# Antibody Fv contacts with a Fusarium HNH endonuclease

The target is an HNH endonuclease from Fusarium: MSKTPQAYSWEHKIPRGLVKDGVILHNALSEIYDSGNFAYEEVGANIVLTAFLEEPKDFLAQLVKKNAIKSPEPEKKE

The starting Fv, numbered sequentially along each chain, is: VH: EVQLVESGGGLVQPGGSLRLSCAASGFSISFASMHWVRQAPGKGLEWVAGIELVKGATYYADSVKGRFTISADTSKNTAYLQMNSLRAEDTAVYYCARSPSGYRSPFSYWGQGTLVTVSS VL: DIQMTQSPSSLSASVGDRVTITCRASQDINFFLAWYQQKPGKAPKLLISWANRLQSGVPSRFSGSGSGTDFTLTISSLQPEDFATYYCQQDDSYPLTFGQGTKVEIK

All structures, and all judgments that binding rises, falls or holds, are computed rather than measured.

## CDR-H3 and the target strand

In step 1, the binder bearing heavy-chain R98K/G102F/R104F and light-chain W50T is predicted to underperform the starting design. Before the edits, heavy-chain Arg98 forms a salt bridge with target Glu41, heavy-chain Arg104 hydrogen-bonds to the backbone of target Gly36, and light-chain Trp50 rests against target Thr50 and Phe52. Heavy-chain Gly102 grazes the target strand from Phe38 to Tyr40, where a phenylalanine may not fit. The variant cannot be placed reliably, so no single edit can be blamed. The starting Fv remains the working design.

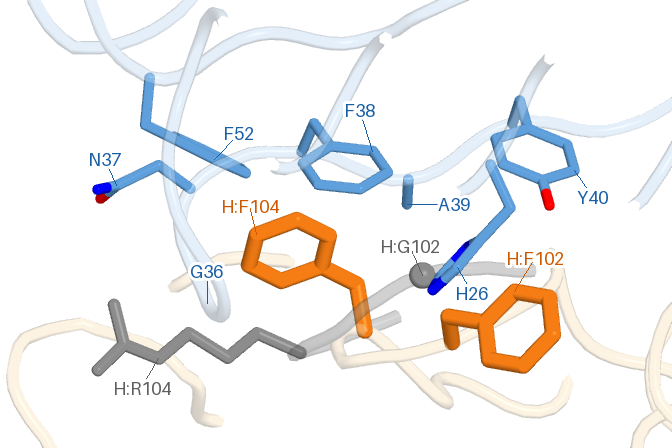
Heavy-chain G102F/R104F near target Gly36, Phe38, Ala39 and Tyr40, with old side chains in gray, new ones in orange and target residues in blue. Here and below, any dashes link polar atoms that lie close in one sampled model; the text goes by what most predictions agree on, which may be fewer bonds.

In step 2, our model suggests that heavy-chain R98G/S101D with light-chain N52F severely hinders recognition of the target. Glycine cannot keep the salt bridge to target Glu41. Heavy-chain Ser101 pairs backbone to backbone with target Tyr40 and lies against it, so aspartate may bring a charge into a poorly hydrated spot. Light-chain Asn52 only brushes target Ala7. No dependable structure emerges to test these explanations, and the edits are dropped.

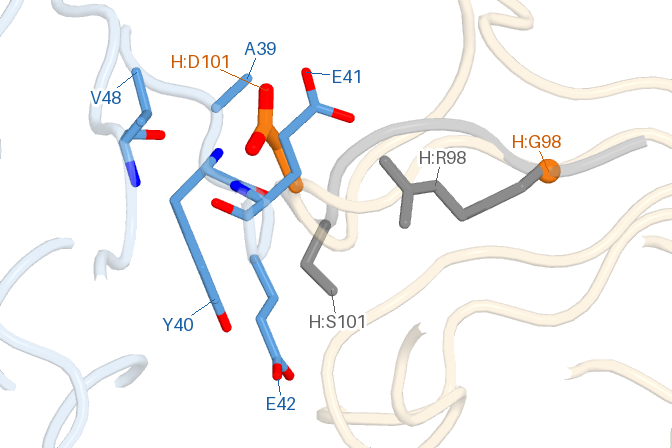
Heavy-chain R98G/S101D, laid onto the earlier design's pose, near target Tyr40, Glu41 and Glu42.

## CDR-H2 and the target helix

Step 3 is heavy-chain V54D, and the computed verdict is an impaired binder. The valine sits against Val23 and His26 on a target helix. The variant's binding position is uncertain, but because this edit comes alone, it suggests that this partly nonpolar patch disfavors a carboxylate. Valine stays.

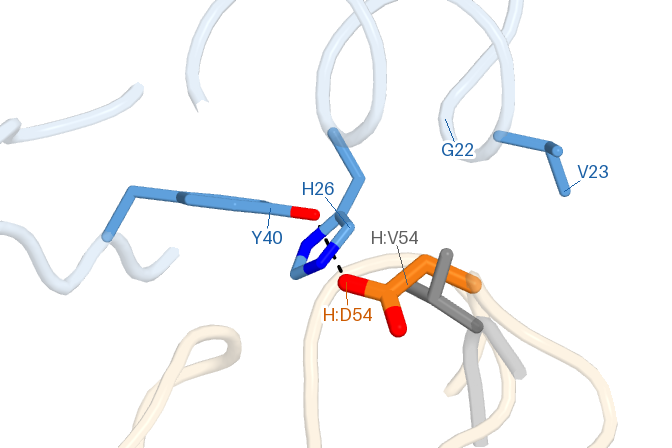
Heavy-chain V54D beside target Gly22, Val23 and His26.

Step 4 evaluates heavy-chain V54I with light-chain N30S, and the predicted effect on binding is neutral. Isoleucine preserves the packing against target Val23 and His26 and extends it to Gly22, consistent with a patch that accepts aliphatic side chains. Light-chain Asn30 only skims target Lys3, Thr4 and Gln6, and serine makes no lasting contact. Neither edit is adopted.

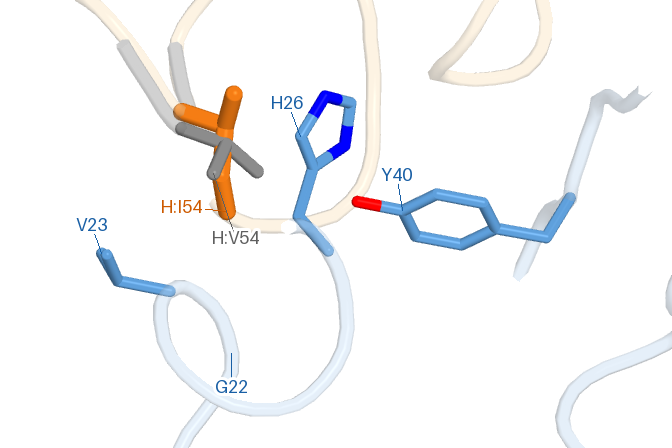
Heavy-chain V54I beside target Gly22, Val23 and His26.

With heavy-chain E52Y/K55E in step 5, the modelled association seems to improve. Heavy-chain position 52 has no stable target contact as glutamate or tyrosine, and Glu55 leans on target His26 as the lysine does. Elsewhere, heavy-chain Phe31 loses its packing with target Arg16 and Ile47, and heavy-chain Tyr103 loses its backbone hydrogen bond to target Phe38. The contacts do not explain the gain, although an acid may suit a neighboring histidine better than lysine does. Both edits enter the working design.

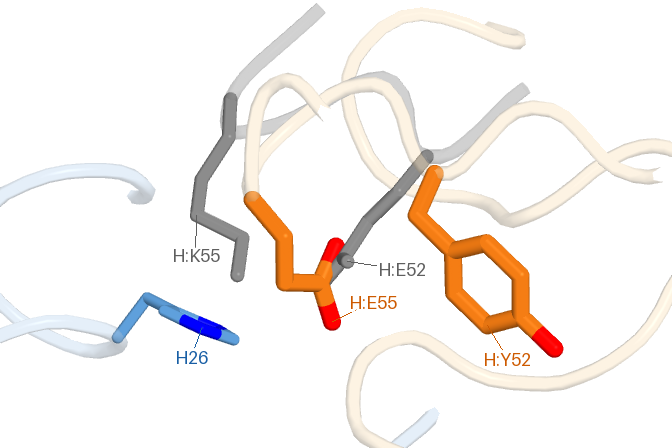
Heavy-chain E52Y/K55E with target His26.

## Light-chain contacts and neighboring CDR-H3

In step 6, the binder bearing heavy-chain S105I and light-chain F31V is predicted to underperform the working design. Light-chain Phe31 spreads across target Gln6, Ala7, Tyr8 and Phe52, whereas heavy-chain Ser105 only grazes target Ala39. Valine probably cannot cover the same surface as the ring, but the variant's placement is unresolved and the bulkier isoleucine may also contribute. Neither edit is kept.

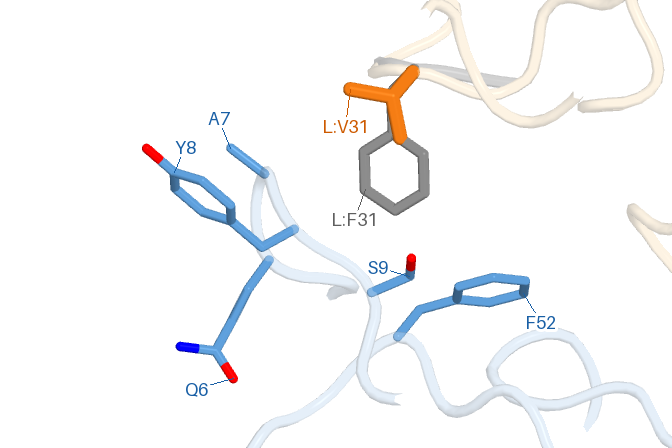
Light-chain F31V, laid onto the earlier design's pose, near target Gln6, Ala7, Tyr8 and Phe52.

In step 7, our model suggests that heavy-chain V54S/P100Y with light-chain F31M/R53I hinders recognition. The binder shifts on the target. Heavy-chain Ser54 adds a hydrogen bond to the existing contact with target His26, and heavy-chain Tyr100 reaches target Ala39 as well as the proline's partners, Tyr40 and Glu41. However, light-chain Met31 keeps target Tyr8 and Phe52 while giving up Gln6 and Ala7, and light-chain Ile53 loses the arginine's hydrogen bonds to target Ser9. The light-chain losses or the shift may outweigh the new contacts, and the edits are discarded.

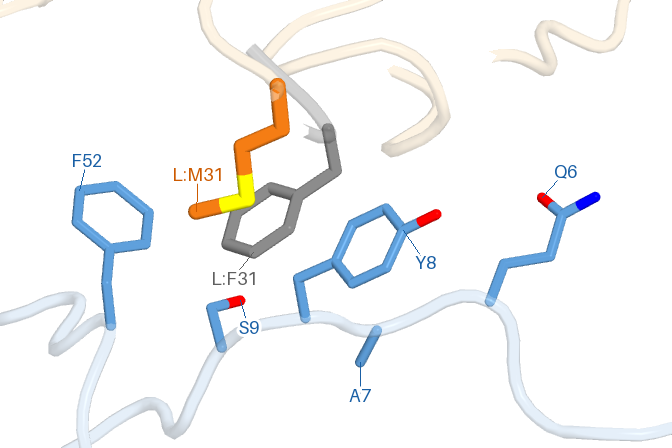
Light-chain F31M near target Gln6, Ala7, Tyr8 and Phe52.

Step 8 combines heavy-chain S101F with light-chain F31V/R53Y, and the computed verdict is a greatly impaired binder. The edits put a large ring where serine pairs with target Tyr40, shrink the side chain covering target Gln6 to Tyr8 and Phe52, and remove the arginine that bonds to target Ser9. Crowding at the strand is plausible, but there is no trustworthy structure and the effects cannot be separated. The working design is unchanged.

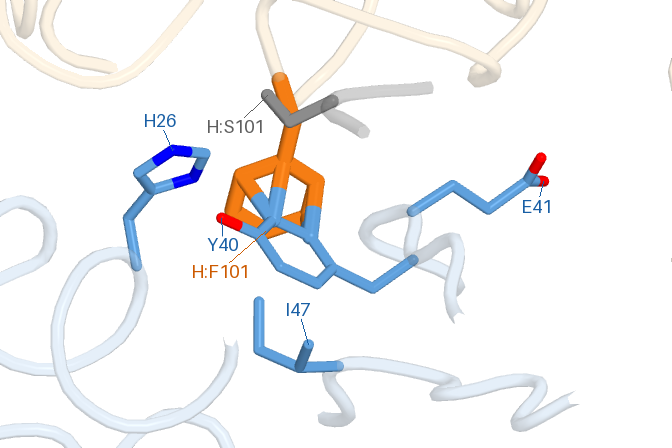
Heavy-chain S101F near target His26, Tyr40, Glu41 and Ile47.

## Around target Tyr40 and Gly36

Step 9 evaluates heavy-chain S101N alone, and the predicted call is neutral. Asparagine retains the backbone pairing and packing with target Tyr40 and adds a hydrogen bond to it. Heavy-chain Phe31 exchanges target Gly22 for Val19 and Ile47, and heavy-chain Arg98 gains packing with target Glu41. The new bond may only repay the cost of removing water from the amide. The edit is not carried forward.

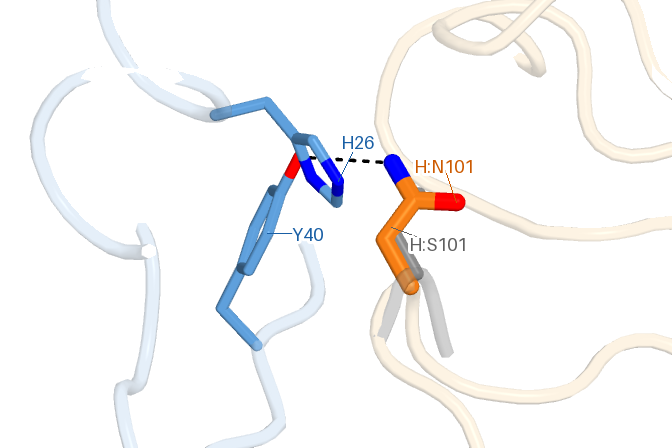
Heavy-chain S101N beside target His26 and Tyr40.

With heavy-chain S30L/S101V/Y103K in step 10, the modelled association appears to strengthen. Heavy-chain Val101 keeps the backbone bond and packing with target Tyr40, and heavy-chain Lys103 lies against target Gly36 as the tyrosine does. Heavy-chain Leu30 just reaches target Gly22, where serine has no lasting contact, and the adjacent Phe31 regains target Ile47. Valine favors extended backbones and may suit the strand pairing, although its share of the gain is not isolated. All three edits join the working design.

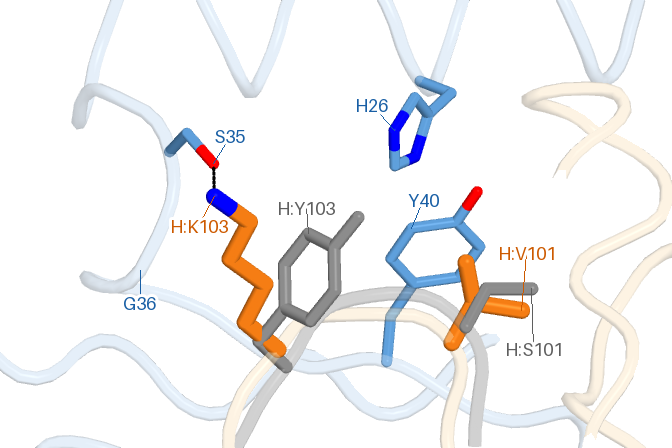
Heavy-chain S101V/Y103K near target His26, Ser35, Gly36 and Tyr40.

In step 11, the binder bearing light-chain F32Y/D91H is predicted to perform like the working design. Light-chain Phe32 packs against target Phe52, whereas tyrosine merely brushes target Gly36. Neither residue at light-chain position 91 engages the target consistently. The lost packing therefore seems to matter little, unless the histidine compensates indirectly. The edits are set aside.

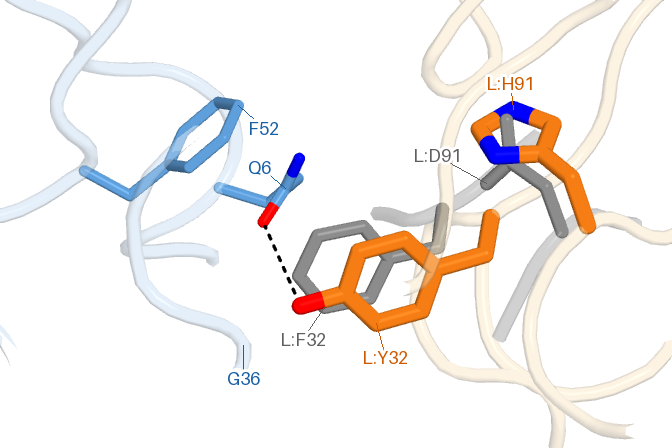
Light-chain F32Y/D91H with target Gln6, Gly36 and Phe52.

## CDR-H3 and CDR-H1

In step 12, our model suggests that heavy-chain S99G enhances recognition. The serine has no stable target contact, and glycine only grazes target Glu41, but heavy-chain Arg104 gains packing against target Phe52. The benefit is probably indirect: glycine allows backbone angles that serine disfavors, which may help CDR-H3 settle along the strand. The edit is retained.

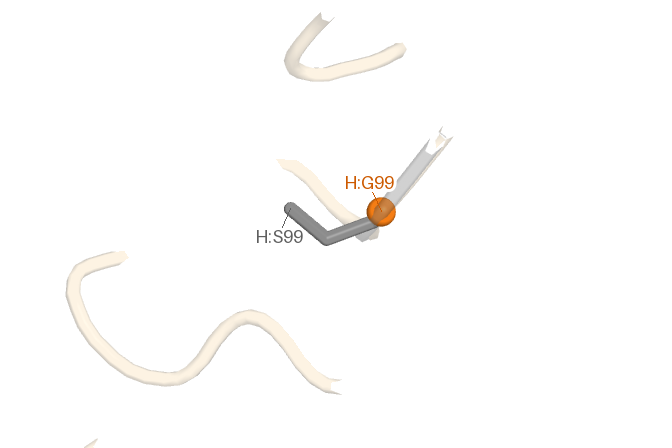
Heavy-chain S99G, with no target residue close enough to be drawn.

Step 13 combines heavy-chain S33I/G102S/P106F with light-chain N30S, and the computed verdict is an improved binder. Heavy-chain Ser102 packs against target Ala39, whereas glycine only skims target Phe38. Heavy-chain positions 33 and 106 lack persistent target contacts before and after, and light-chain position 30 loses a faint touch on target Pro5.

Other heavy-chain residues rearrange. Leu30, Phe31 and Tyr52 gain packing with target Gly22, Glu42 and His26, respectively, while Pro100 loses it with target Tyr40, and Arg104 with target Gly36 and Phe52. The edits may reshape the loops to bring CDR-H1 and CDR-H2 closer to the target, but none can be credited alone. All four are carried forward.

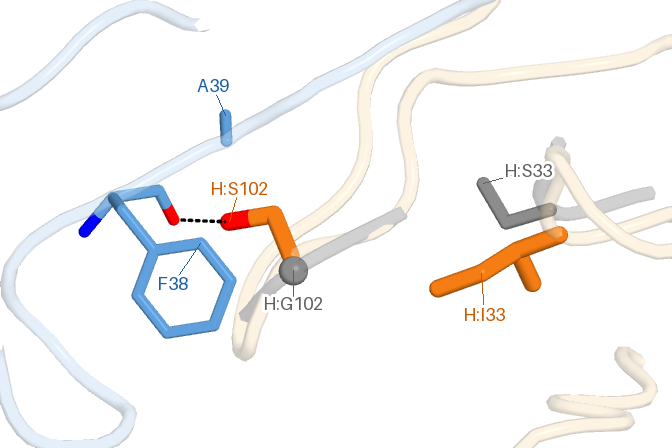
Heavy-chain S33I/G102S with target Phe38 and Ala39.

Step 14 evaluates heavy-chain F31Y/Y52D/V54I/V101S, and the predicted call is unfavorable. Heavy-chain Tyr31 keeps target Gly22, Tyr40 and Ile47 but loses Arg16, Val19 and Glu42, perhaps because its hydroxyl fits this largely nonpolar site poorly. Heavy-chain Asp52 loses the tyrosine's contact with target His26, and light-chain Phe31 no longer packs against target Gln6. Heavy-chain Ile54 adds packing with target Val23, and heavy-chain Ser101 adds a hydrogen bond to target Tyr40, apparently without making up the difference. The edits are dropped.

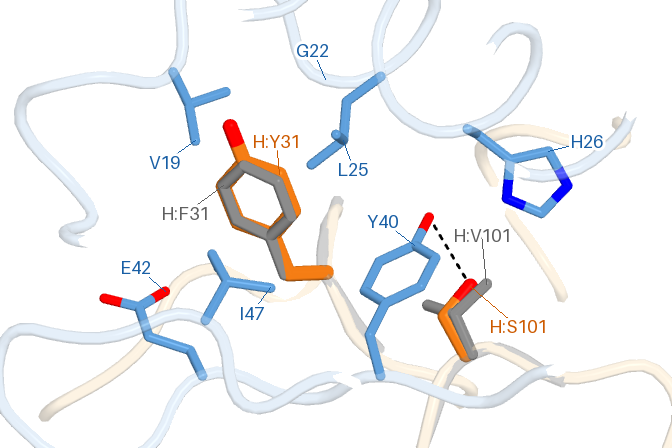
Heavy-chain F31Y/V101S near target Val19, Gly22, Tyr40, Glu42 and Ile47.

With heavy-chain S28T in step 15, the modelled association seems to hold. Both residues hydrogen-bond to target Glu42 through their own backbone, which likely explains why an added methyl group makes little difference. Serine stays.

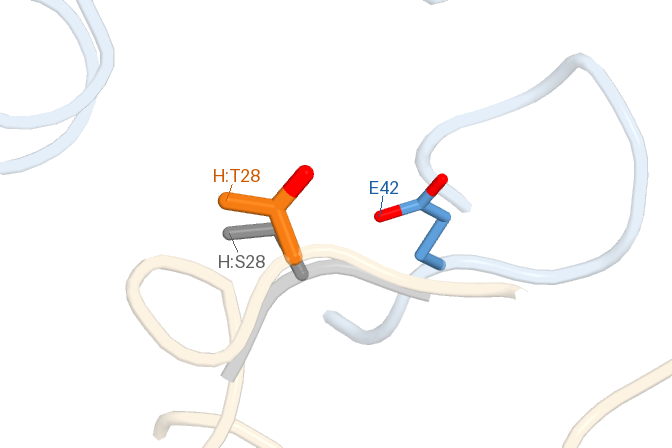
Heavy-chain S28T beside target Glu42.

## The interface as a whole

The best design is the one from step 13, predicted to bind far better than the start. It carries heavy-chain S30L/S33I/E52Y/K55E/S99G/S101V/G102S/Y103K/P106F and light-chain N30S, and its interface is modelled with confidence.

Its sequence is: VH: EVQLVESGGGLVQPGGSLRLSCAASGFSILFAIMHWVRQAPGKGLEWVAGIYLVEGATYYADSVKGRFTISADTSKNTAYLQMNSLRAEDTAVYYCARGPVSKRSFFSYWGQGTLVTVSS VL: DIQMTQSPSSLSASVGDRVTITCRASQDISFFLAWYQQKPGKAPKLLISWANRLQSGVPSRFSGSGSGTDFTLTISSLQPEDFATYYCQQDDSYPLTFGQGTKVEIK

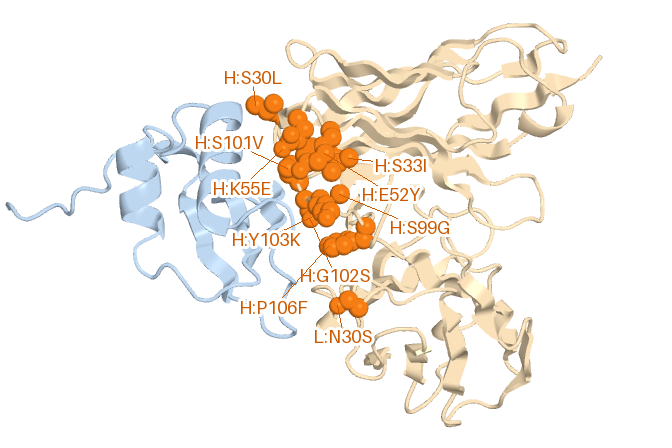
The final complex, with the target in pale blue, the binder in pale orange and side chains that differ from the start as orange spheres.

Along the target strand, the predictions favor a heavy-chain CDR-H3 that pairs its backbone with target Tyr40 and offers Arg98 to target Glu41. Compact residues suit the middle of this loop: glycine at 99, the only gain traced to a single edit, valine at 101, where serine and asparagine also keep the pairing, and serine at 102. Heavy-chain Lys103 and Arg104 meet target Gly36.

At the target helix, the favored heavy chain has Phe31 spanning helix and strand, Leu30 against target Gly22, and Tyr52, an aliphatic residue at 54 and a hydrogen-bonding Glu55 around target His26. On the light chain, the aromatic Phe31 and Trp50 cover target Phe52 and its surroundings.

The clearest thing to avoid is aspartate at heavy-chain 54. With less certainty, because these edits come in groups, the predictions also disfavor replacing heavy-chain Arg98 or Phe31, placing aspartate at heavy-chain 101 or phenylalanine at 101 or 102, and removing the rings at light-chain 31 and 50.